# Refining a minibinder against a DUF6355 protein

A tyrosine on a strand, meeting side chains from two of the binder's helices, was the most distinctive residue of this site. The target was a DUF6355 family natural product biosynthesis protein from Allokutzneria, and the binder was an 82-residue minibinder. Every structure and change in binding described here was computed, not measured.

Target sequence: MRSSLKAAVTIATAVAAGAILTTTASAAPQSLSADLPYPCGHHTNNGSAYYGHCGPTDIRIRADYVSGGYTHYCVRANSNSFVGPTSVIRWSQYVDTNVSPQCHWLNPLR

Starting binder: QNQYIEFDEEDRKEMERLYNQPKKTAKTLREIAKIIIKLAKKHPALSAIGKAAKKVFLSPDMKKDESYRKFLIQHLQNLINQ

In the starting model, the binder's third helix lay against that tyrosine, Tyr65, while its fourth ran past target Phe82, Pro85 and Val88. Each mutant was built on the running best and compared with it. All replacements were made in the binder.

## Lysine 70 to tryptophan

Lys70, in the fourth helix, rested against target Phe82. Per the model, changing it to tryptophan probably lowered affinity sharply, and the mutant was dropped. Trp70 still lay on Phe82, so the contacts did not explain the loss. A rigid double ring may have fitted less easily than a flexible chain.

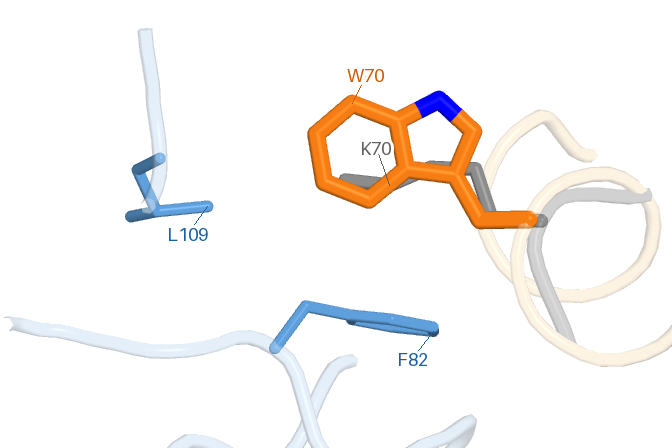
Lysine 70 to tryptophan near target Phe82 and Leu109, with the old side chain gray, the new one orange and target residues blue. The close-ups each come from a single predicted structure, whose polar contacts are dashed; the description keeps to bonds found in a majority of the models.

## Glutamine 3 to glutamate

Gln3, in the N-terminal loop, had no lasting contact with the target. The glutamate mutant was predicted to be a better binder than the running best, and took its place. Glu3 made no lasting contact either, so any benefit of the negative charge was presumably indirect.

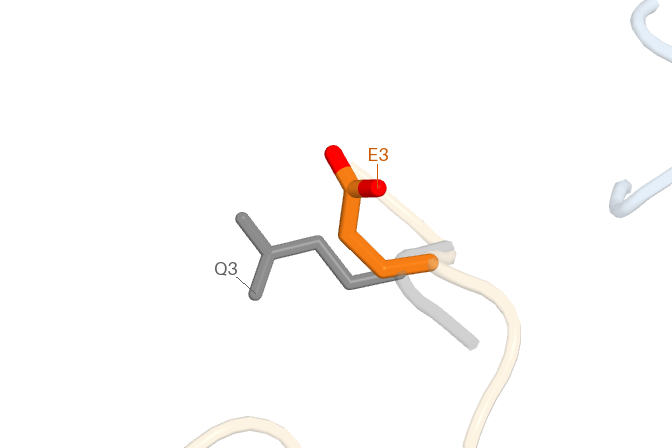
Glutamine 3 to glutamate, with no target residue near enough to draw.

## Glutamine 1 to glutamate, glutamine 74 to arginine, asparagine 78 to threonine

Gln1 now only grazed target His72. In the fourth helix, Gln74 brushed target Phe82, Val83, Leu106 and Asn107, and Asn78 lay on target His104. Put simply, these replacements made the modelled binder stick less tightly, and they were discarded.

The binder shifted. Arg74 hydrogen-bonded to target Tyr73 and the backbone of Phe82 and Val83, Thr78 stayed on His104, and Glu1 had no stable partner. Extra hydrogen bonds were no guarantee of a predicted gain.

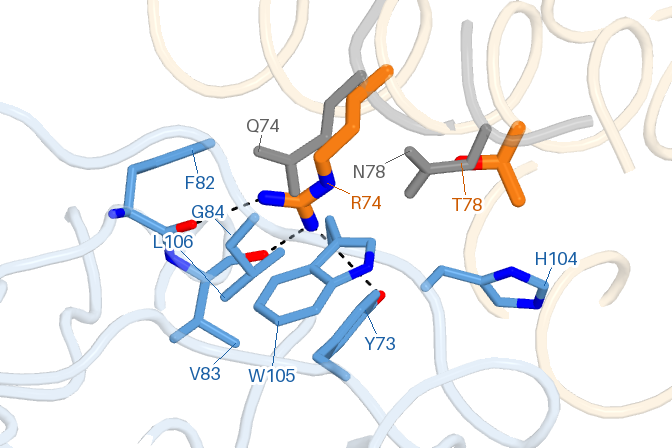
Glutamine 74 to arginine and asparagine 78 to threonine, near target Tyr73, Phe82, Val83 and His104.

## Tyrosine 4 to glutamate, isoleucine 49 to asparagine, lysine 51 to arginine

Tyr4, in the N-terminal loop, skimmed target Gln102. In the third helix, Ile49 sat against target Tyr65 and Thr71, and Lys51 grazed target Ser67. What this mutant did to predicted binding was reduce it, so the running best stood.

In a shifted pose, Glu4 met target Lys6, Asn49 hydrogen-bonded to Tyr65, and Arg51 bonded to the backbone of target Gly68. Trading nonpolar contact for a hydrogen bond at Tyr65 may have been costly, but no replacement was tested separately.

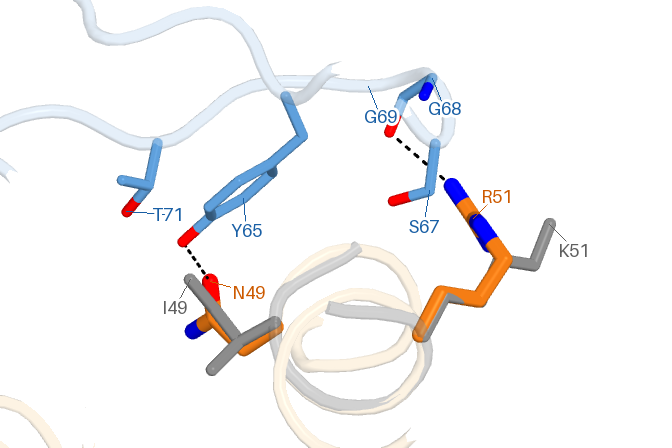
Isoleucine 49 to asparagine and lysine 51 to arginine near target Tyr65, Gly68 and Thr71, with the old binder laid onto the new pose.

## Serine 67 to alanine

Ser67, in the fourth helix, lay against target Phe82 and Pro85. Alanine appeared to impair binding in the model and was not kept. It touched the same residues, while binder Ile49 lost target Thr71 and binder Asn2 gained a hydrogen bond to target His104. The local contacts offered no clear cause.

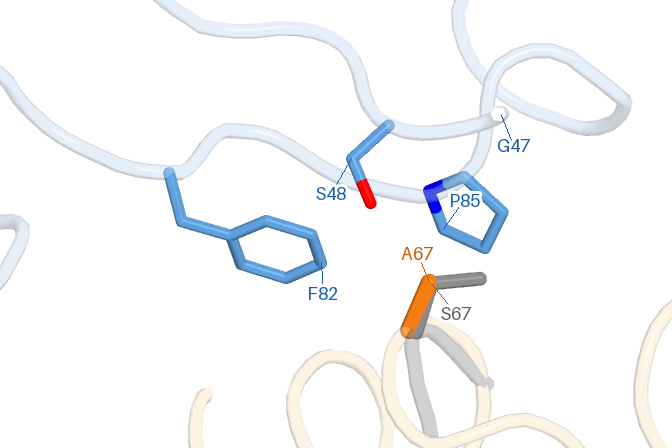
Serine 67 to alanine, near target Ser48, Phe82 and Pro85.

## Glutamine 1 to valine, tyrosine 68 to alanine, glutamine 74 to arginine

Tyr68, in the fourth helix, covered target Pro85 and hydrogen-bonded to target Ser87, whereas Gln1 and Gln74 made only glancing contacts. Following these replacements, the binder was predicted to bind far more weakly, and the mutant was set aside.

Ala68 hardly reached Pro85, Val1 grazed target Leu109, and Arg74 bonded to the backbone of target Phe82. Uncovering the proline's nonpolar ring was a plausible cost, though the other replacements may have contributed.

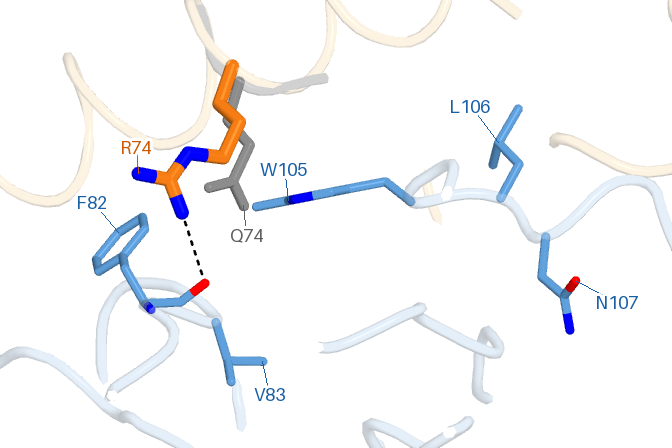
Glutamine 74 to arginine, near target Phe82, Val83 and Leu106.

## Isoleucine 49 to lysine

Ile49 offered a branched, nonpolar surface to target Tyr65 and Thr71. Per the model, lysine probably lowered affinity greatly, and the running best was retained. The mutant had no reliable pose from which to read contacts. The surrounding binder, as it then stood, may have been unable to accommodate a long, charged side chain.

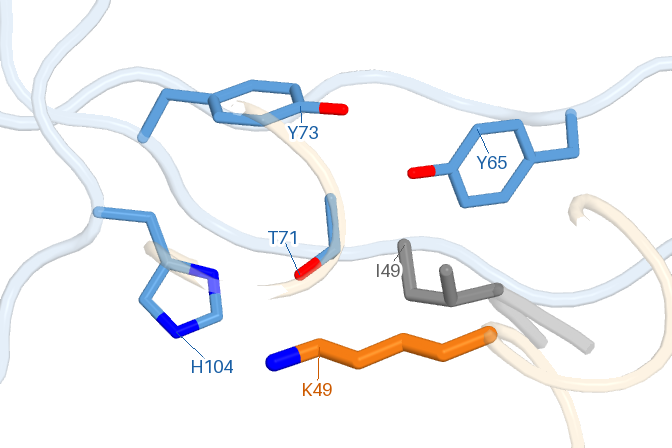
Isoleucine 49 to lysine near target Tyr65 and Thr71, with the mutant laid onto the earlier design's pose.

## Tyrosine 68 to phenylalanine

Tyr68 touched target Pro85 and Ser87, hydrogen-bonding to the latter. The phenylalanine mutant was computed to be a worse binder than the running best and was rejected. Its ring stayed on Pro85, but contact with Ser87 vanished, and binder Ile49 left target Tyr65. The hydroxyl probably helped seat this version of the binder.

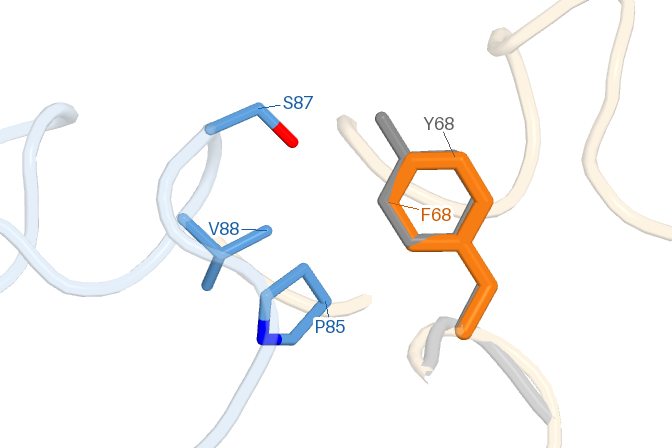
Tyrosine 68 to phenylalanine, near target Pro85, Ser87 and Val88.

## Phenylalanine 71 to tyrosine

Phe71, in the fourth helix, nestled among target Tyr65, Phe82, Pro85 and Val88. Put simply, tyrosine made the binder stick much less tightly in the prediction, and it was not adopted.

Tyr71 picked up target Gly84 but lost Tyr65. Binder Ile49 also left Tyr65, and binder Ala48 left target Gly69. A hydroxyl needs both room and a polar partner, and this largely nonpolar hollow apparently served it poorly.

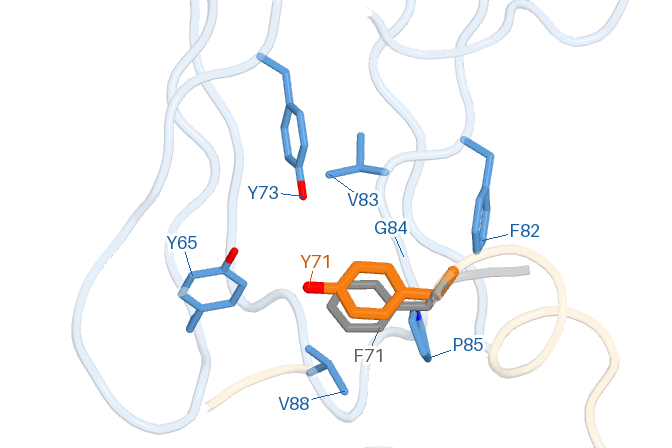
Phenylalanine 71 to tyrosine, among target Tyr65, Phe82, Pro85 and Val88.

## Serine 67 to isoleucine, tyrosine 68 to valine, glutamine 77 to serine

Ser67 and Tyr68 both met target Pro85, while Gln77, farther along the fourth helix, brushed target Asn107. The predicted effect of this mutant was to reduce binding severely, so it was abandoned. No trustworthy pose emerged. Isoleucine and valine branch close to the backbone, and placing them side by side may have strained the helix or its fit.

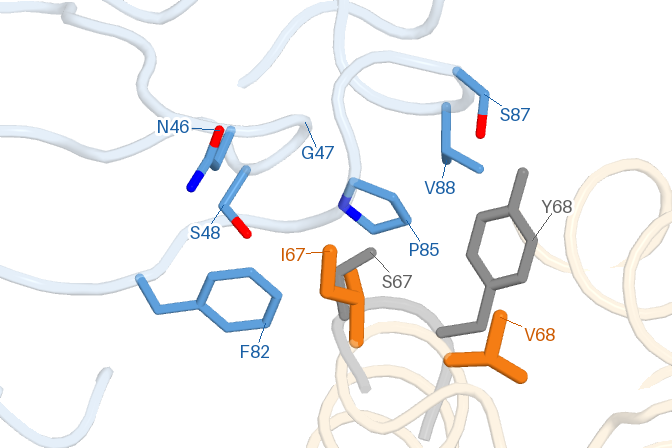
Serine 67 to isoleucine and tyrosine 68 to valine, near target Phe82, Pro85 and Ser87.

## Alanine 48 to glycine

Ala48, in the third helix, fitted against target Tyr65 and Gly69. Glycine appeared to impair modelled binding badly, and alanine stayed. Gly48 scarcely touched Tyr65, binder Phe71 lost that ring, and binder Ile49 lost target Thr71. Removing the methyl group probably left a gap, and glycine's flexibility may also have loosened the helix.

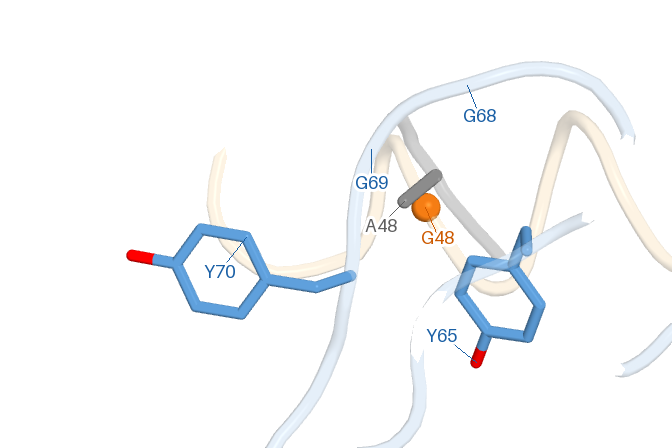
Alanine 48 to glycine, near target Tyr65 and Gly69.

## Isoleucine 49 to lysine, tyrosine 68 to methionine, histidine 75 to valine

Ile49 lay on target Tyr65 and Thr71, and Tyr68 on target Pro85 and Ser87. His75, in the fourth helix, leaned on and hydrogen-bonded to target Tyr73. Following these replacements, the binder was predicted to bind more strongly, and this mutant became the running best.

Lys49 lay along Tyr65 and hydrogen-bonded to Thr71, a dual role suited to its hydrocarbon stem and charged tip. Met68 covered Pro85, Val75 had no persistent contact, and binder Ser67 gained a hydrogen bond to target Ser48.

Lysine alone had fared very poorly, so its effect evidently depended on the accompanying replacements. Removing His75 may have made room for it, but that idea was not tested in isolation.

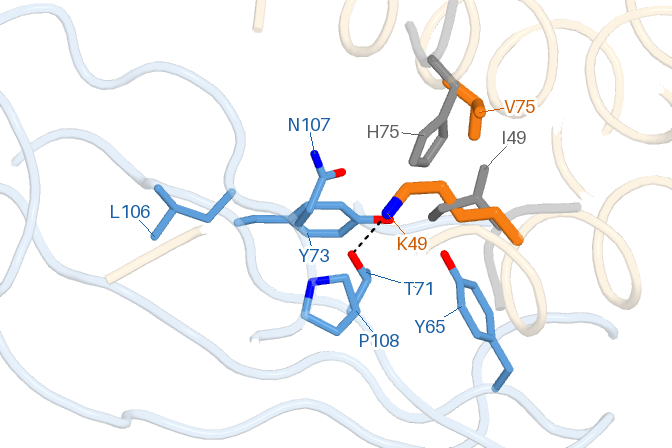
Isoleucine 49 to lysine and histidine 75 to valine, near target Tyr65, Thr71 and Tyr73.

## Glutamine 1 to methionine, alanine 48 to isoleucine, asparagine 78 to aspartate

In the new running best, Gln1 touched target Leu109, Ala48 met target Tyr65 and Gly69, and Asn78 lay on target Trp105. Per the model, this combination probably lowered affinity steeply, and it went no further.

The binder moved, with Met1 grazing target Asn98 and Asn107, and Asp78 meeting target Leu106. Ile48 kept Tyr65 but lost Gly69, while binder Lys49 and Ala52 both left Tyr65. Isoleucine may have wedged the helix away, although its share of the loss was uncertain.

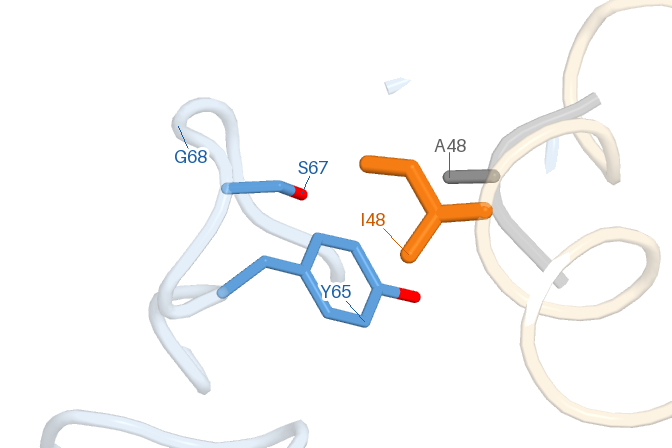
Alanine 48 to isoleucine near target Tyr65, Ser67 and Gly68, with the old binder laid onto the new pose.

## Asparagine 2 to glutamine, phenylalanine 71 to tyrosine, asparagine 78 to tyrosine

Asn2, in the N-terminal loop, touched target Leu106, Phe71 filled its hollow beside target Tyr65, and Asn78 rested on target Trp105. This mutant was predicted to be a far worse binder than the running best and was discarded.

Gln2 skimmed target Gln102 and Cys103, and Tyr78 lay on target His104. Tyr71 lost Tyr65 and target Phe82, and binder Lys49 also left Tyr65. The resemblance to the single Tyr71 mutant suggested that the hydroxyl was again partly responsible.

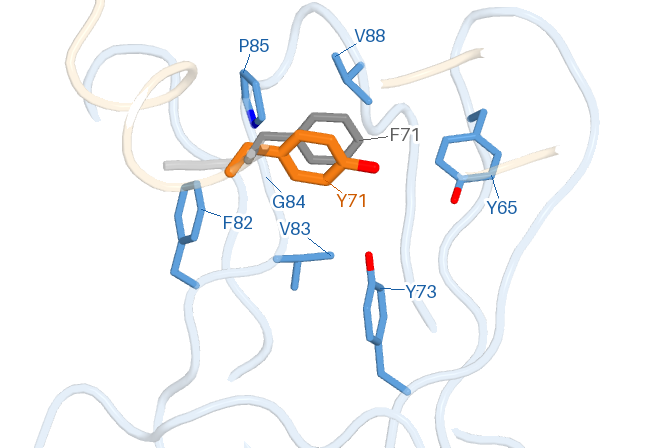
Phenylalanine 71 to tyrosine, near target Tyr65, Pro85 and Val88.

## Alanine 45 to arginine, leucine 46 to isoleucine, phenylalanine 71 to alanine

Ala45 and Leu46, in the loop before the third helix, had no regular target partners, while Phe71 bridged target Tyr65, Phe82, Pro85 and Val88. Put simply, the mutant was expected to stick far less tightly, and it was dropped. Its pose could not be placed with confidence. Emptying the hollow was the likeliest cause, though the loop replacements could not be excluded.

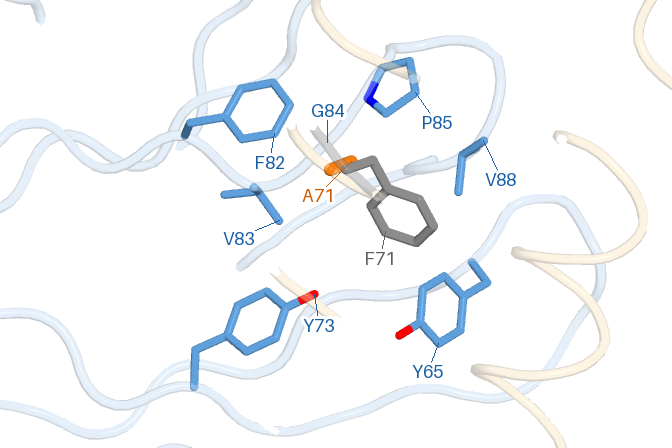
Phenylalanine 71 to alanine near target Tyr65, Phe82, Pro85 and Val88, with the mutant laid onto the earlier design's pose.

## Lysine 55 to valine, phenylalanine 57 to leucine, serine 67 to alanine

In the third helix, Lys55 brushed target Val66 and Ser87, and Phe57 had no sustained target contact. Ser67 touched target Pro85 and hydrogen-bonded to target Ser48. What these replacements did to computed binding was improve it, making this mutant the running best.

Val55 lightly touched target Ser67, Ser87 and Val88, and Leu57 stayed out of the interface. Ala67 gave up the hydrogen bond and lay against target Phe82 and Pro85, nonpolar partners suited to a methyl group. Yet alanine alone had been unfavorable earlier, so the gain could be credited only to the combination in this background.

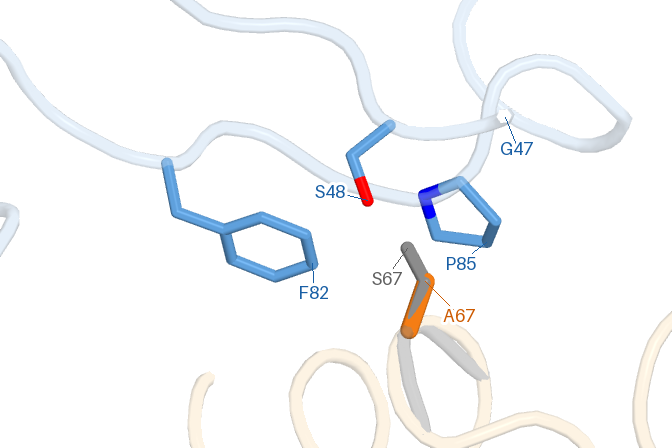
Serine 67 to alanine near target Ser48, Phe82 and Pro85, with the old binder laid onto the new pose.

## Glutamine 74 to tryptophan

Gln74 now hydrogen-bonded to the backbone of target Val83 and rested on target Leu106. Tryptophan appeared to impair predicted binding heavily and was not kept.

Trp74 pressed against target Tyr73, Phe82 and Val83 without the backbone bond. Binder Asn2 lost its hydrogen bond to target Thr71, as did binder Asn78 to the backbone of target Trp105. The bulky ring seemed to disturb polar contacts beyond its own position.

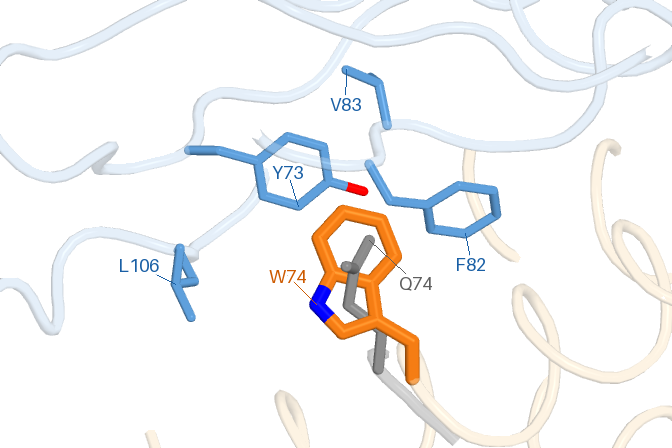
Glutamine 74 to tryptophan, near target Tyr73, Phe82, Val83 and Leu106.

## Glutamine 74 to lysine

The same Gln74, lying between target Val83 and Leu106, was next changed to lysine. Following this replacement, the modelled binder bound more weakly, and glutamine remained.

The pose shifted, and Lys74 touched only target Tyr73. Binder Asn2 moved onto Leu106, leaving target Thr71, His72 and His104. A neutral amide probably suited this spot better than a longer, charged side chain, consistent with both mutants that carried arginine here.

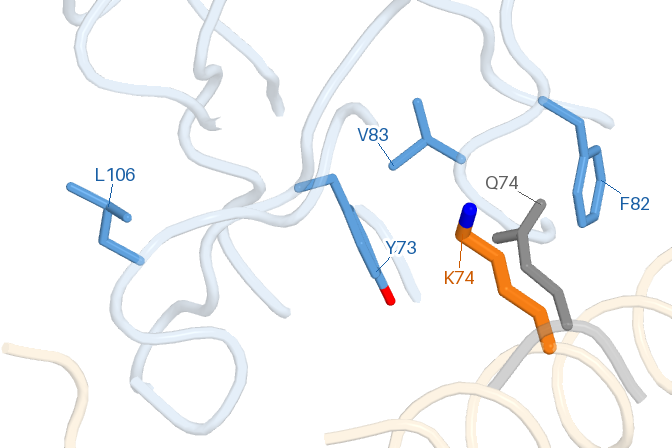
Glutamine 74 to lysine, near target Tyr73, Val83 and Leu106.

## What this target wants from a binder

The best design overall was the mutant that introduced Val55, Leu57 and Ala67, having inherited Glu3, Lys49, Met68 and Val75. It was predicted to bind far better than the starting design, with a confidently modelled interface.

Final binder: QNEYIEFDEEDRKEMERLYNQPKKTAKTLREIAKIIIKLAKKHPALSAKGKAAKVVLLSPDMKKDEAMRKFLIQVLQNLINQ

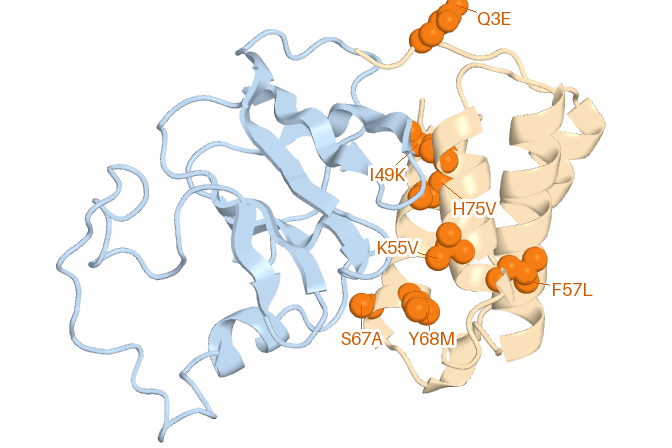
The final complex, with the target pale blue, the binder pale orange and side chains that differ from the start shown as orange spheres.

The predictions favored a close, largely nonpolar fit around target Tyr65 and Pro85. Binder Phe71 carried the center, joining those residues with target Gly84 and Val88. Binder Ala48 and Ala52 offered small side chains to Tyr65, while Ala67, Met68 and the flexible Lys70 covered target Phe82 and Pro85.

Around this core, the favored design used polar side chains. Binder Lys49 and Asn2 bonded to target Thr71, and the amides of binder Asn2, Gln74 and Asn78 reached the target backbone at His72, Val83 and Trp105, respectively.

The predictions argued against adding a hydroxyl at binder position 71, glycine at 48, tryptophan at 70, and bulk or positive charge at 74. Less directly, they disfavored alanine at 68 or 71 and isoleucine at 48. They favored Lys49 and Ala67 only in combination with other replacements, so those residues are best carried over together with their partners.